Design review of a minibinder against a YdhG-like domain-containing protein

The site on this YdhG-like domain-containing protein posed a problem of mixed chemistry. Its strands and glycine-rich loops placed aromatic rings and methionines alongside charged side chains and exposed backbone, so a binder had to cover greasy surface while accommodating the polar groups around it.

Target sequence: MGTIDDYLTDLDAADRAVIDRVYAIATEEVPDAEQGKGYGMPALVLAGKPLLSVMRAKKHIGVYPFSPEAVAAVAGLLDGHPDISVDKGTIRFQPEHPLPEDAVRALVRARVAQIDAA

Starting design, a helical minibinder of 92 residues: DEDIEKLGGEEAEEDLKTAFFIFKFLFENFDEEEQIKFAYANKRHLIRFLRANGRSDLADRLAASPEPSRELMREVIEAAKRAIREAERAAQ

This is the structural model for those sequences.
């Protein structure tokens, strides 16, 4: 059982469903990614580098691609979506208004490009 | 991940930028118990971050402690939070 799978087991059903969806989209986009840890957080890892962590925080679900640049690259795709906000390095959403699939794919692609360039 | 003592110049600076945003995320969005767990998981990164931000005294204490107390980790977290706030203020 992987680090993300273990993390998901401890979540309530609503959080688990929306977080699992984000990881499923990301895994479809990056089939070579493996479950691991980044900075102590359960995360998808690609080529030994952290790719994406999605976690329940106090007031929101946080999406962290380990790259403020990747978040900035997709910020325009999130304009006009209720209860989705962007900070440097983090996307925040609520289970009632999940991230658009195309935004998740674009975010992951942006982080992959950094990992590949490194 | 590379040995911290092999880092130099541009790579050291890039790693510090990454640490800044990660610690900002970790320390702004989780409660104290989670923050302490993240601090334990990131001891080496925190040592470097503290040295780069004028707290070599605290970094040396952390480096000398194979099993740091929870009180020391709270001090480390507070120092990291202060460094983040000062960096954000300076960037305005």
């Amino acid at each position: 059982m992987g680090t993300i799978d273990d993390y998901l087991t401890d979540l309530d059903a609503a959080d688990r469903a929306v977080i699992d969806r984000v990881y499923a989209i990301a895994t479809e986009e990056v089939p070579d990614a493996e479950q691991g840890k980044g900075y102590g957080m359960p995360a998808l890892v690609l080529a030994g580098k952290p790719l994406l962590s999605v976690m329940r925080a106090k007031k929101h679900i946080g999406v962290y691609p380990f790259s403020p640049e990747a978040v900035a690259a997709v910020a325009g795709l999130l304009d006009g979506h209720p209860d989705i906000s962007v900070d440097k390095g983090t996307i925040r959403f609520q289970p009632e208004h999940p991230l658009p699939e195309d935004a998740v794919r674009a975010l992951v692609r942006a982080r992959v490009a950094q990992i590949d360039a490194a | 991940d590379e040995d911290i003592e092999k880092l130099g110049g541009e790579e050291a600076e890039e790693d510090l930028k990454t640490a800044f945003f990660i610690f900002k995320f970790l320390f702004e969005n989780f409660d104290e118990e989670e923050q302490i767990k993240f601090a334990y998981a990131n001891k080496r990164h925190l040592i470097r971050f503290l040295r780069a931000n004028g707290r070599s005294d605290l970094a040396d204490r952390l480096a000398a402690s194979p099993e740091p107390s929870r009180e020391l980790m709270r001090e480390v977290i507070e120092a990291a939070k202060r460094a983040i706030r000062e960096a954000e203020r300076a960037a305005q």

All structures and outcomes described here were computed, and none was confirmed by experiment.

Round 1 made the mutation A41L in the binder's second helix, where the alanine only grazed target G40. If this change were made, the model indicated, binding would probably be compromised. The variant could not be placed on the target with confidence, so any reason is an inference, but a position facing the target's backbone may have left little room for leucine. The starting design remained the current lead.

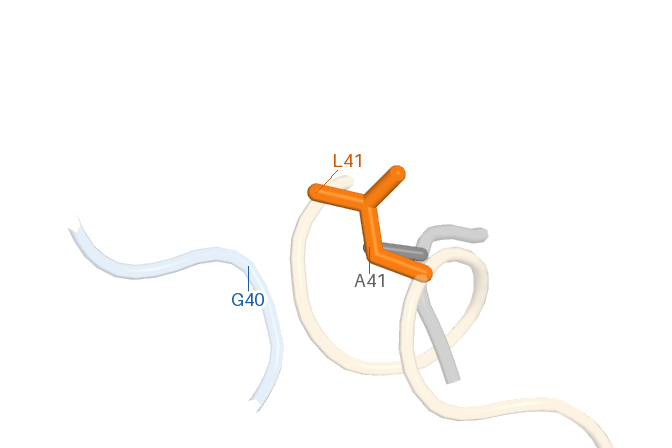
A41L near target G40, with the variant laid onto the earlier design's pose, the old side chain in gray, the new one in orange and the target in blue. These views use one predicted model apiece and draw its polar contacts as dashes; some don't hold up in repeat predictions, and the text doesn't count them.

Round 2 tried D15N, at a binder loop residue in light contact with target Y39. Set against the current lead, its predicted binding was weaker. No reliable pose emerged, and the slight original contact did not explain the loss. Asparagine is close to aspartate in shape, so the charge or the hydrogen-bonding pattern may have mattered. D15 was kept.

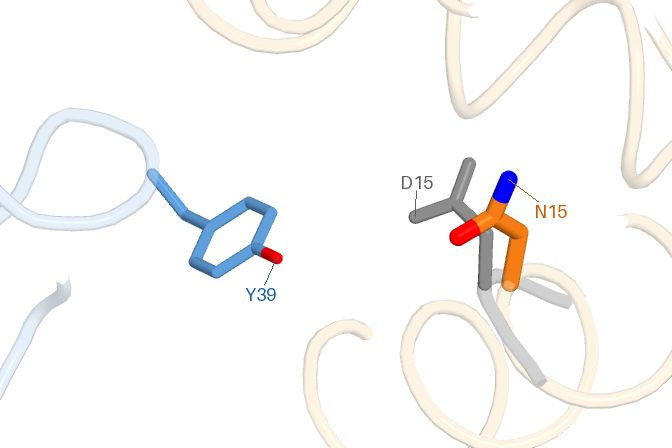
D15N on the binder, shown with target Y39.

Round 3 introduced H45F in the second helix, where the histidine rested against target Y39. By the model's reckoning, this variant was a stronger binder than the current lead. The phenylalanine lay against the same tyrosine, which suggested that a larger, less polar ring made better use of an existing contact and was easier to withdraw from water. H45F was carried forward.

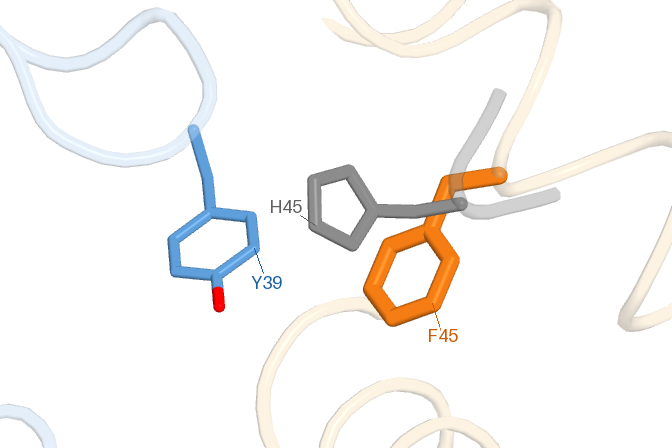
H45F on the binder, shown with target Y39.

Round 4 tested A41R, replacing the binder alanine that brushed target G40. It amounted to a large downgrade in predicted binding and was dropped. The model found no convincing arrangement for the complex. A long, charged side chain plausibly fitted poorly so near the target's backbone, and target K37 may have added repulsion.

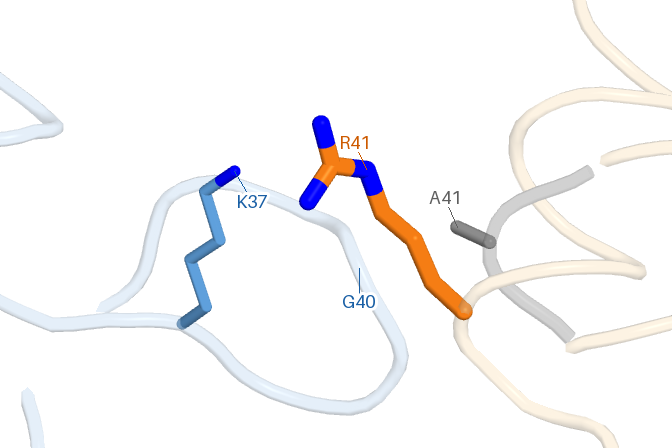
A41R on the binder, shown with target K37 and G40.

Round 5 made N42P in the second helix. The asparagine both leaned on target Y39 and formed a hydrogen bond to its backbone. Against the current lead, the mutation was predicted to leave a far poorer binder, and no dependable pose was obtained. Proline cannot supply that side-chain hydrogen bond and tends to distort a helix, and either defect could have contributed. N42 stayed.

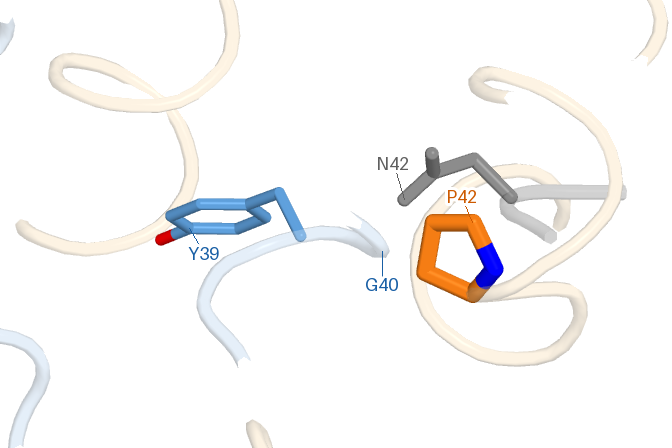
N42P on the binder, shown with target Y39 and G40.

Round 6 brought F30Y to the loop after the binder's first helix, where the phenylalanine sat against target M55 and A57. The mutant was expected to bind far less avidly than the current lead and was set aside. Its placement on the target was uncertain. Tyrosine adds only a hydroxyl, so this spot seemed to demand a close nonpolar fit, perhaps offering neither space nor a partner for the extra group.

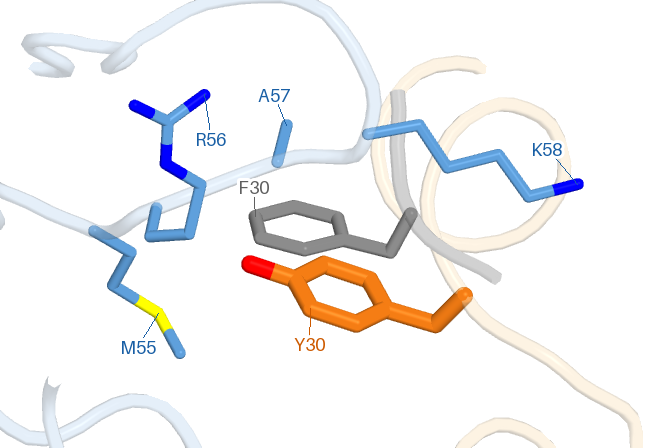
F30Y on the binder, shown with target M55, R56, A57 and K58.

Round 7 tried A41P, at the binder alanine lying just within reach of target G40. Were this mutation made, binding would probably be severely compromised, according to the model. There was no trustworthy pose to inspect. Proline lacks the backbone amide hydrogen that a helix uses, and it may have disturbed the segment presenting binder N42 and F45 to target Y39. The alanine was retained.

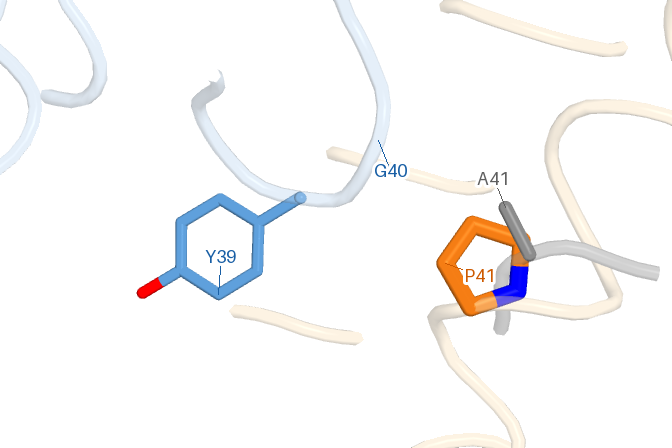
A41P on the binder, shown with target Y39 and G40.

Round 8 tested F30L, exchanging the binder ring that covered target M55 and A57 for a branched aliphatic group. Compared with the current lead, computed binding was much weaker, and the model could not settle on a pose. Taken with F30Y, this suggested that neither greasiness nor an aromatic ring sufficed alone, and that the patch suited the flat, wholly nonpolar side chain of phenylalanine. F30 remained.

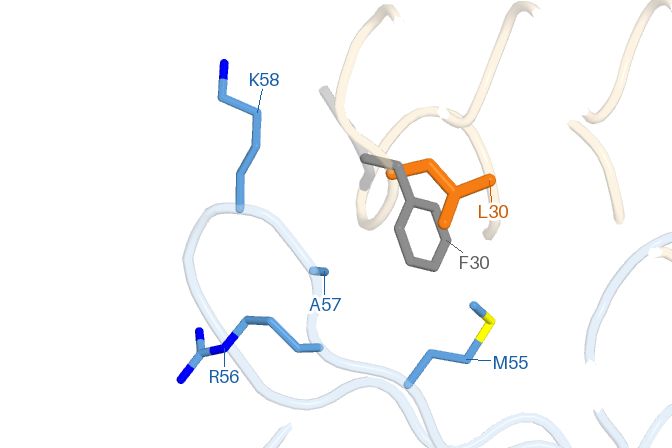
F30L laid onto the earlier design's pose, with target M55, R56, A57 and K58.

Round 9 made L26M in the first helix, where the leucine pressed against target M41. The model judged the variant a far weaker binder than the current lead and gave it no secure position on the target. The original contact did not account for so large a loss from so mild a change, though the branched leucine may have held a shape that flexible methionine could not. L26 was kept.

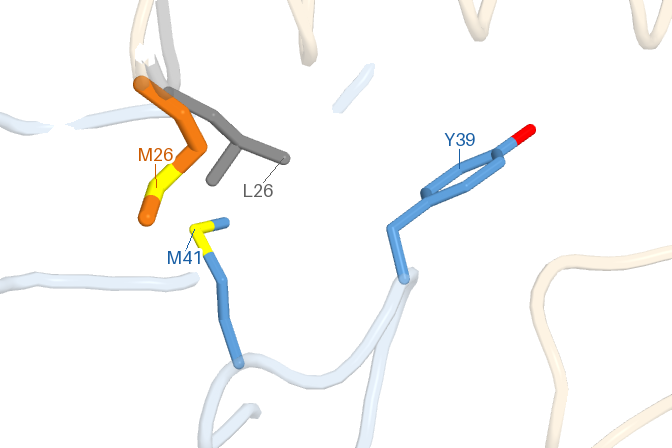
L26M on the binder, shown with target Y39 and M41.

Round 10 introduced F25E in the first helix, where the phenylalanine contacted target M41, G62, Y64 and T90. In the model, this counted as an upgrade to binding. The glutamate formed hydrogen bonds to target H60 and Y64, lay against Y64 and made a salt bridge with target R92. The likely reason for the gain was that the ring had occupied a place lined with polar groups, which a carboxylate could satisfy.

The pose also shifted. Binder T18 now met target F66, binder A19 met target Y39, and binder I22 traded target Y64 for M41. Binder N29 lost its hydrogen bond to target H60, while binder E28 no longer sat near the like charge of target D87. Some of the benefit may have come from this rearrangement. F25E joined H45F in the current lead.

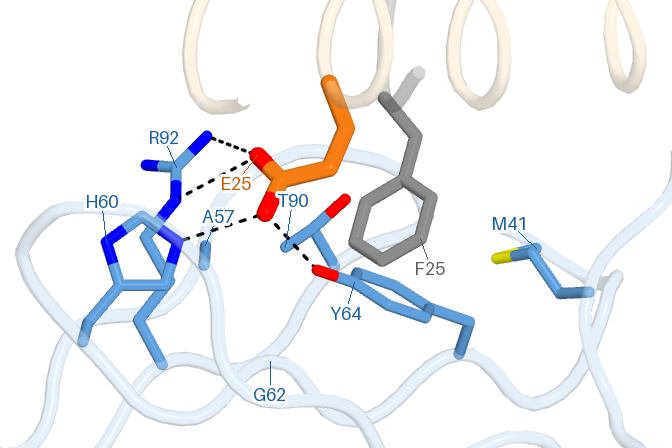
F25E on the binder, shown with target M41, A57, H60, G62, Y64, T90 and R92.

Round 11 tried N42L, at the binder asparagine that touched target Y39 and hydrogen-bonded to its backbone. Relative to the current lead, the mutation was predicted to yield a poorer binder. Leucine kept the contact with Y39 but could not make the hydrogen bond, and binder F38 lost its contact with target G40. Since leucine is comfortable in a helix, the missing polar bond was the likelier cause. The mutation was not adopted.

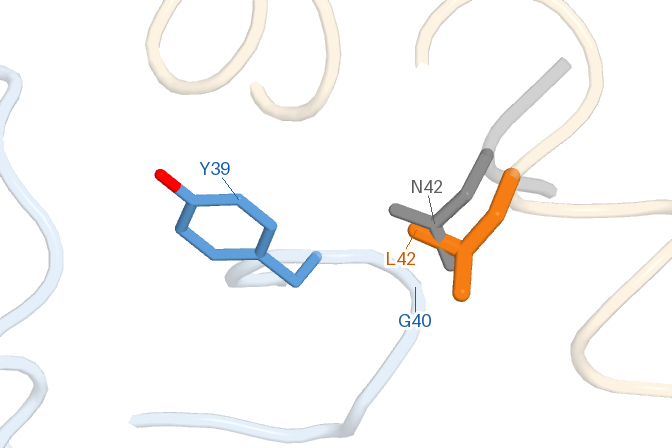
N42L on the binder, shown with target Y39 and G40.

Round 12 tested A41G, removing the binder methyl group at the position that skimmed target G40. This mutant was expected to bind less avidly than the current lead. Glycine kept the same faint contact, so the interface offered no explanation, but its flexibility may have loosened the helix. Alanine was retained, and all the substitutions tried here were consistent with a need for a small residue that favors a helix.

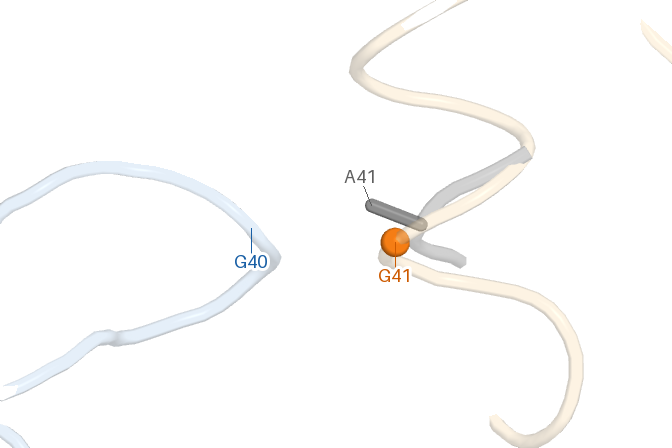
A41G on the binder, shown with target G40.

Round 13 made D3A near the binder's amino terminus, where the aspartate had no lasting contact with the target. If it were made, the prediction ran, binding would probably be about the same. The alanine likewise found no steady partner, as might be expected of a position outside the interface. The current lead went on unchanged.

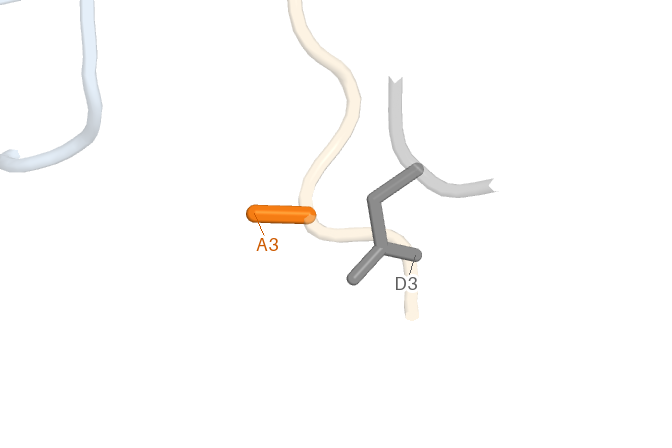
D3A with the old binder laid onto the new pose and no target residue close enough to draw.

Round 14 tried E10R, reversing the charge of a binder loop residue that grazed target G48 and P50. Beside the current lead, its modelled binding was roughly equivalent. The arginine made no persistent target contact, and binder F38 lost its contact with target G40 at no evident cost. That made the same loss in round 11 a less likely explanation for the result there. E10R was not taken forward.

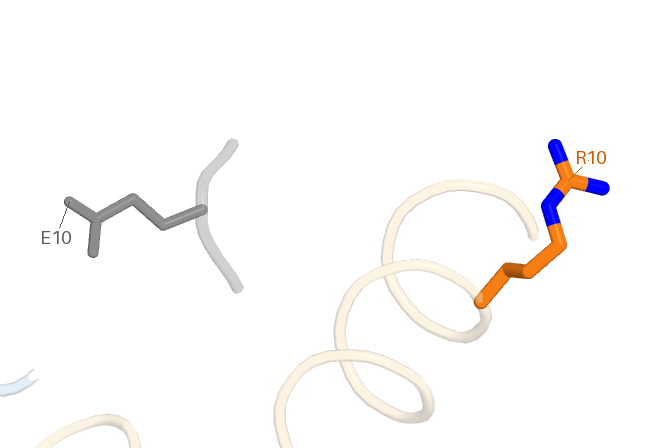
E10R with the old binder laid onto the new pose and no target residue near enough to show.

Round 15 tested E10D, shortening the binder glutamate at the edge of target G48 and P50 while preserving its charge. By the model's estimate, the variant was about as good a binder as the current lead. The aspartate held no steady contact with the target. Neither charge nor length appeared to matter much at this position in this pose, and E10 stayed.

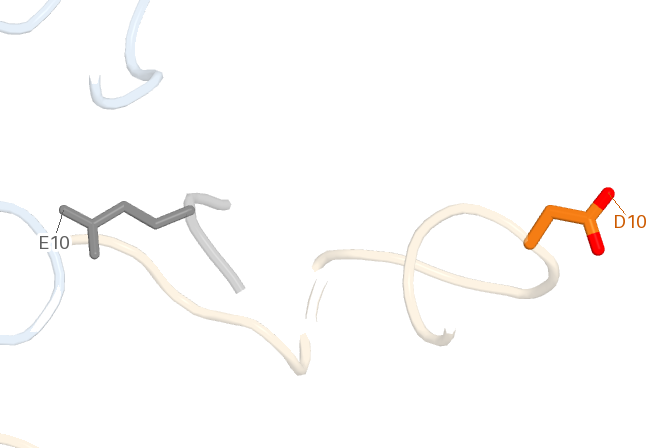
E10D with the old binder laid onto the new pose and no target residue within drawing range.

Round 16 introduced K24E in the first helix, where the lysine made only glancing contact with target D87. It registered as an upgrade to predicted binding. The glutamate formed a salt bridge with target K88, suggesting that this position was better placed to pair with the target's lysine than with the aspartate next to it.

The pose shifted as well. Binder E10 and A12 each formed a backbone-to-backbone hydrogen bond with target K37, and A12 settled against target V45, while binder F38 lost contact with target M41. The newly engaged loop may have contributed alongside the salt bridge. K24E was carried forward.

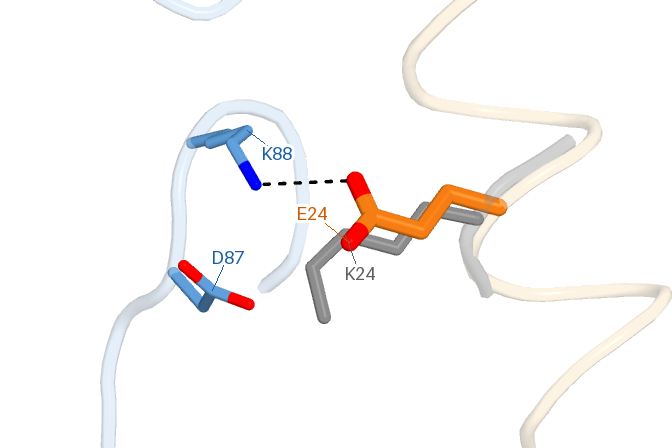
K24E on the binder, shown with target D87 and K88.

Round 17 made N42L in this shifted complex, where the binder asparagine still lay against target Y39 and bonded to its backbone. Against the current lead, it was predicted to leave the design a poorer binder. Leucine touched both Y39 and G40 of the target, but the hydrogen bond was gone, and binder A19 lost contact with Y39. The added nonpolar contact apparently did not repay those losses, and N42 was kept.

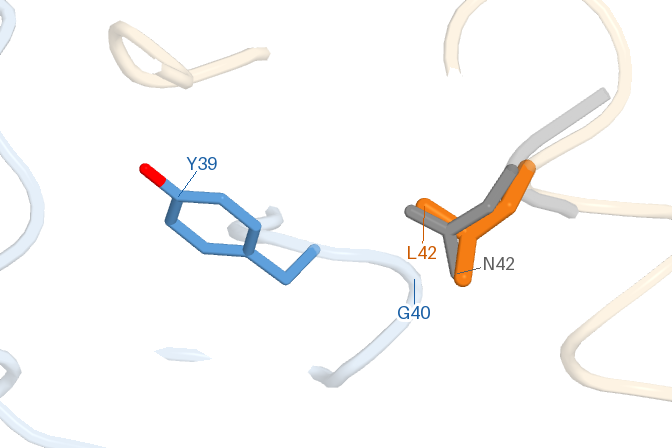
N42L on the binder, drawn beside target Y39 and G40.

The best design overall carried H45F, F25E and K24E. Its interface was modelled with confidence, and its predicted binding was far better than that of the starting design.

Final sequence: DEDIEKLGGEEAEEDLKTAFFIFEELFENFDEEEQIKFAYANKRFLIRFLRANGRSDLADRLAASPEPSRELMREVIEAAKRAIREAERAAQ

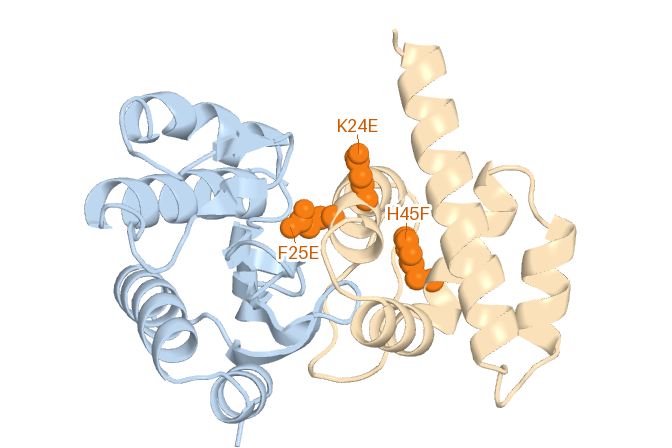
The whole final complex, with the target in pale blue, the binder in pale orange and the side chains that differ from the start as orange spheres.

The predictions favored a binder that surrounded target Y39. In the final model, binder E14, T18, A19, I22, N42 and F45 all lay against it, and E14 and N42 also hydrogen-bonded to its backbone. Phenylalanine was preferred to histidine at binder position 45, and a hydrogen-bonding asparagine to leucine or proline at 42. The other nonpolar patches were met by hydrophobic side chains: binder L26 on target M41, binder F30 on target M55, R56 and A57, binder F21 on target F66 and P68, and binder F38 on target M55. Of these, F21 and F38 were never varied.

Toward the target's basic side chains, the predictions favored glutamates, with binder E25 engaging target H60, Y64 and R92, and binder E24 joining binder E88 in pairing with target K88. The binder loop containing E10, A12 and E13 added backbone hydrogen bonds to target K37 and G48. The side chains tried at binder positions 3 and 10 made little difference, although they were tested before the last shift in pose.

The predictions disfavored bulk, proline or glycine in place of binder A41, loss of the hydrogen bond from binder N42, and the seemingly conservative mutations D15N, L26M, F30Y and F30L. In the models, this target rewarded closely fitted nonpolar side chains on its greasy patches, polar partners for its exposed backbone, and carboxylates within reach of its K88 and R92.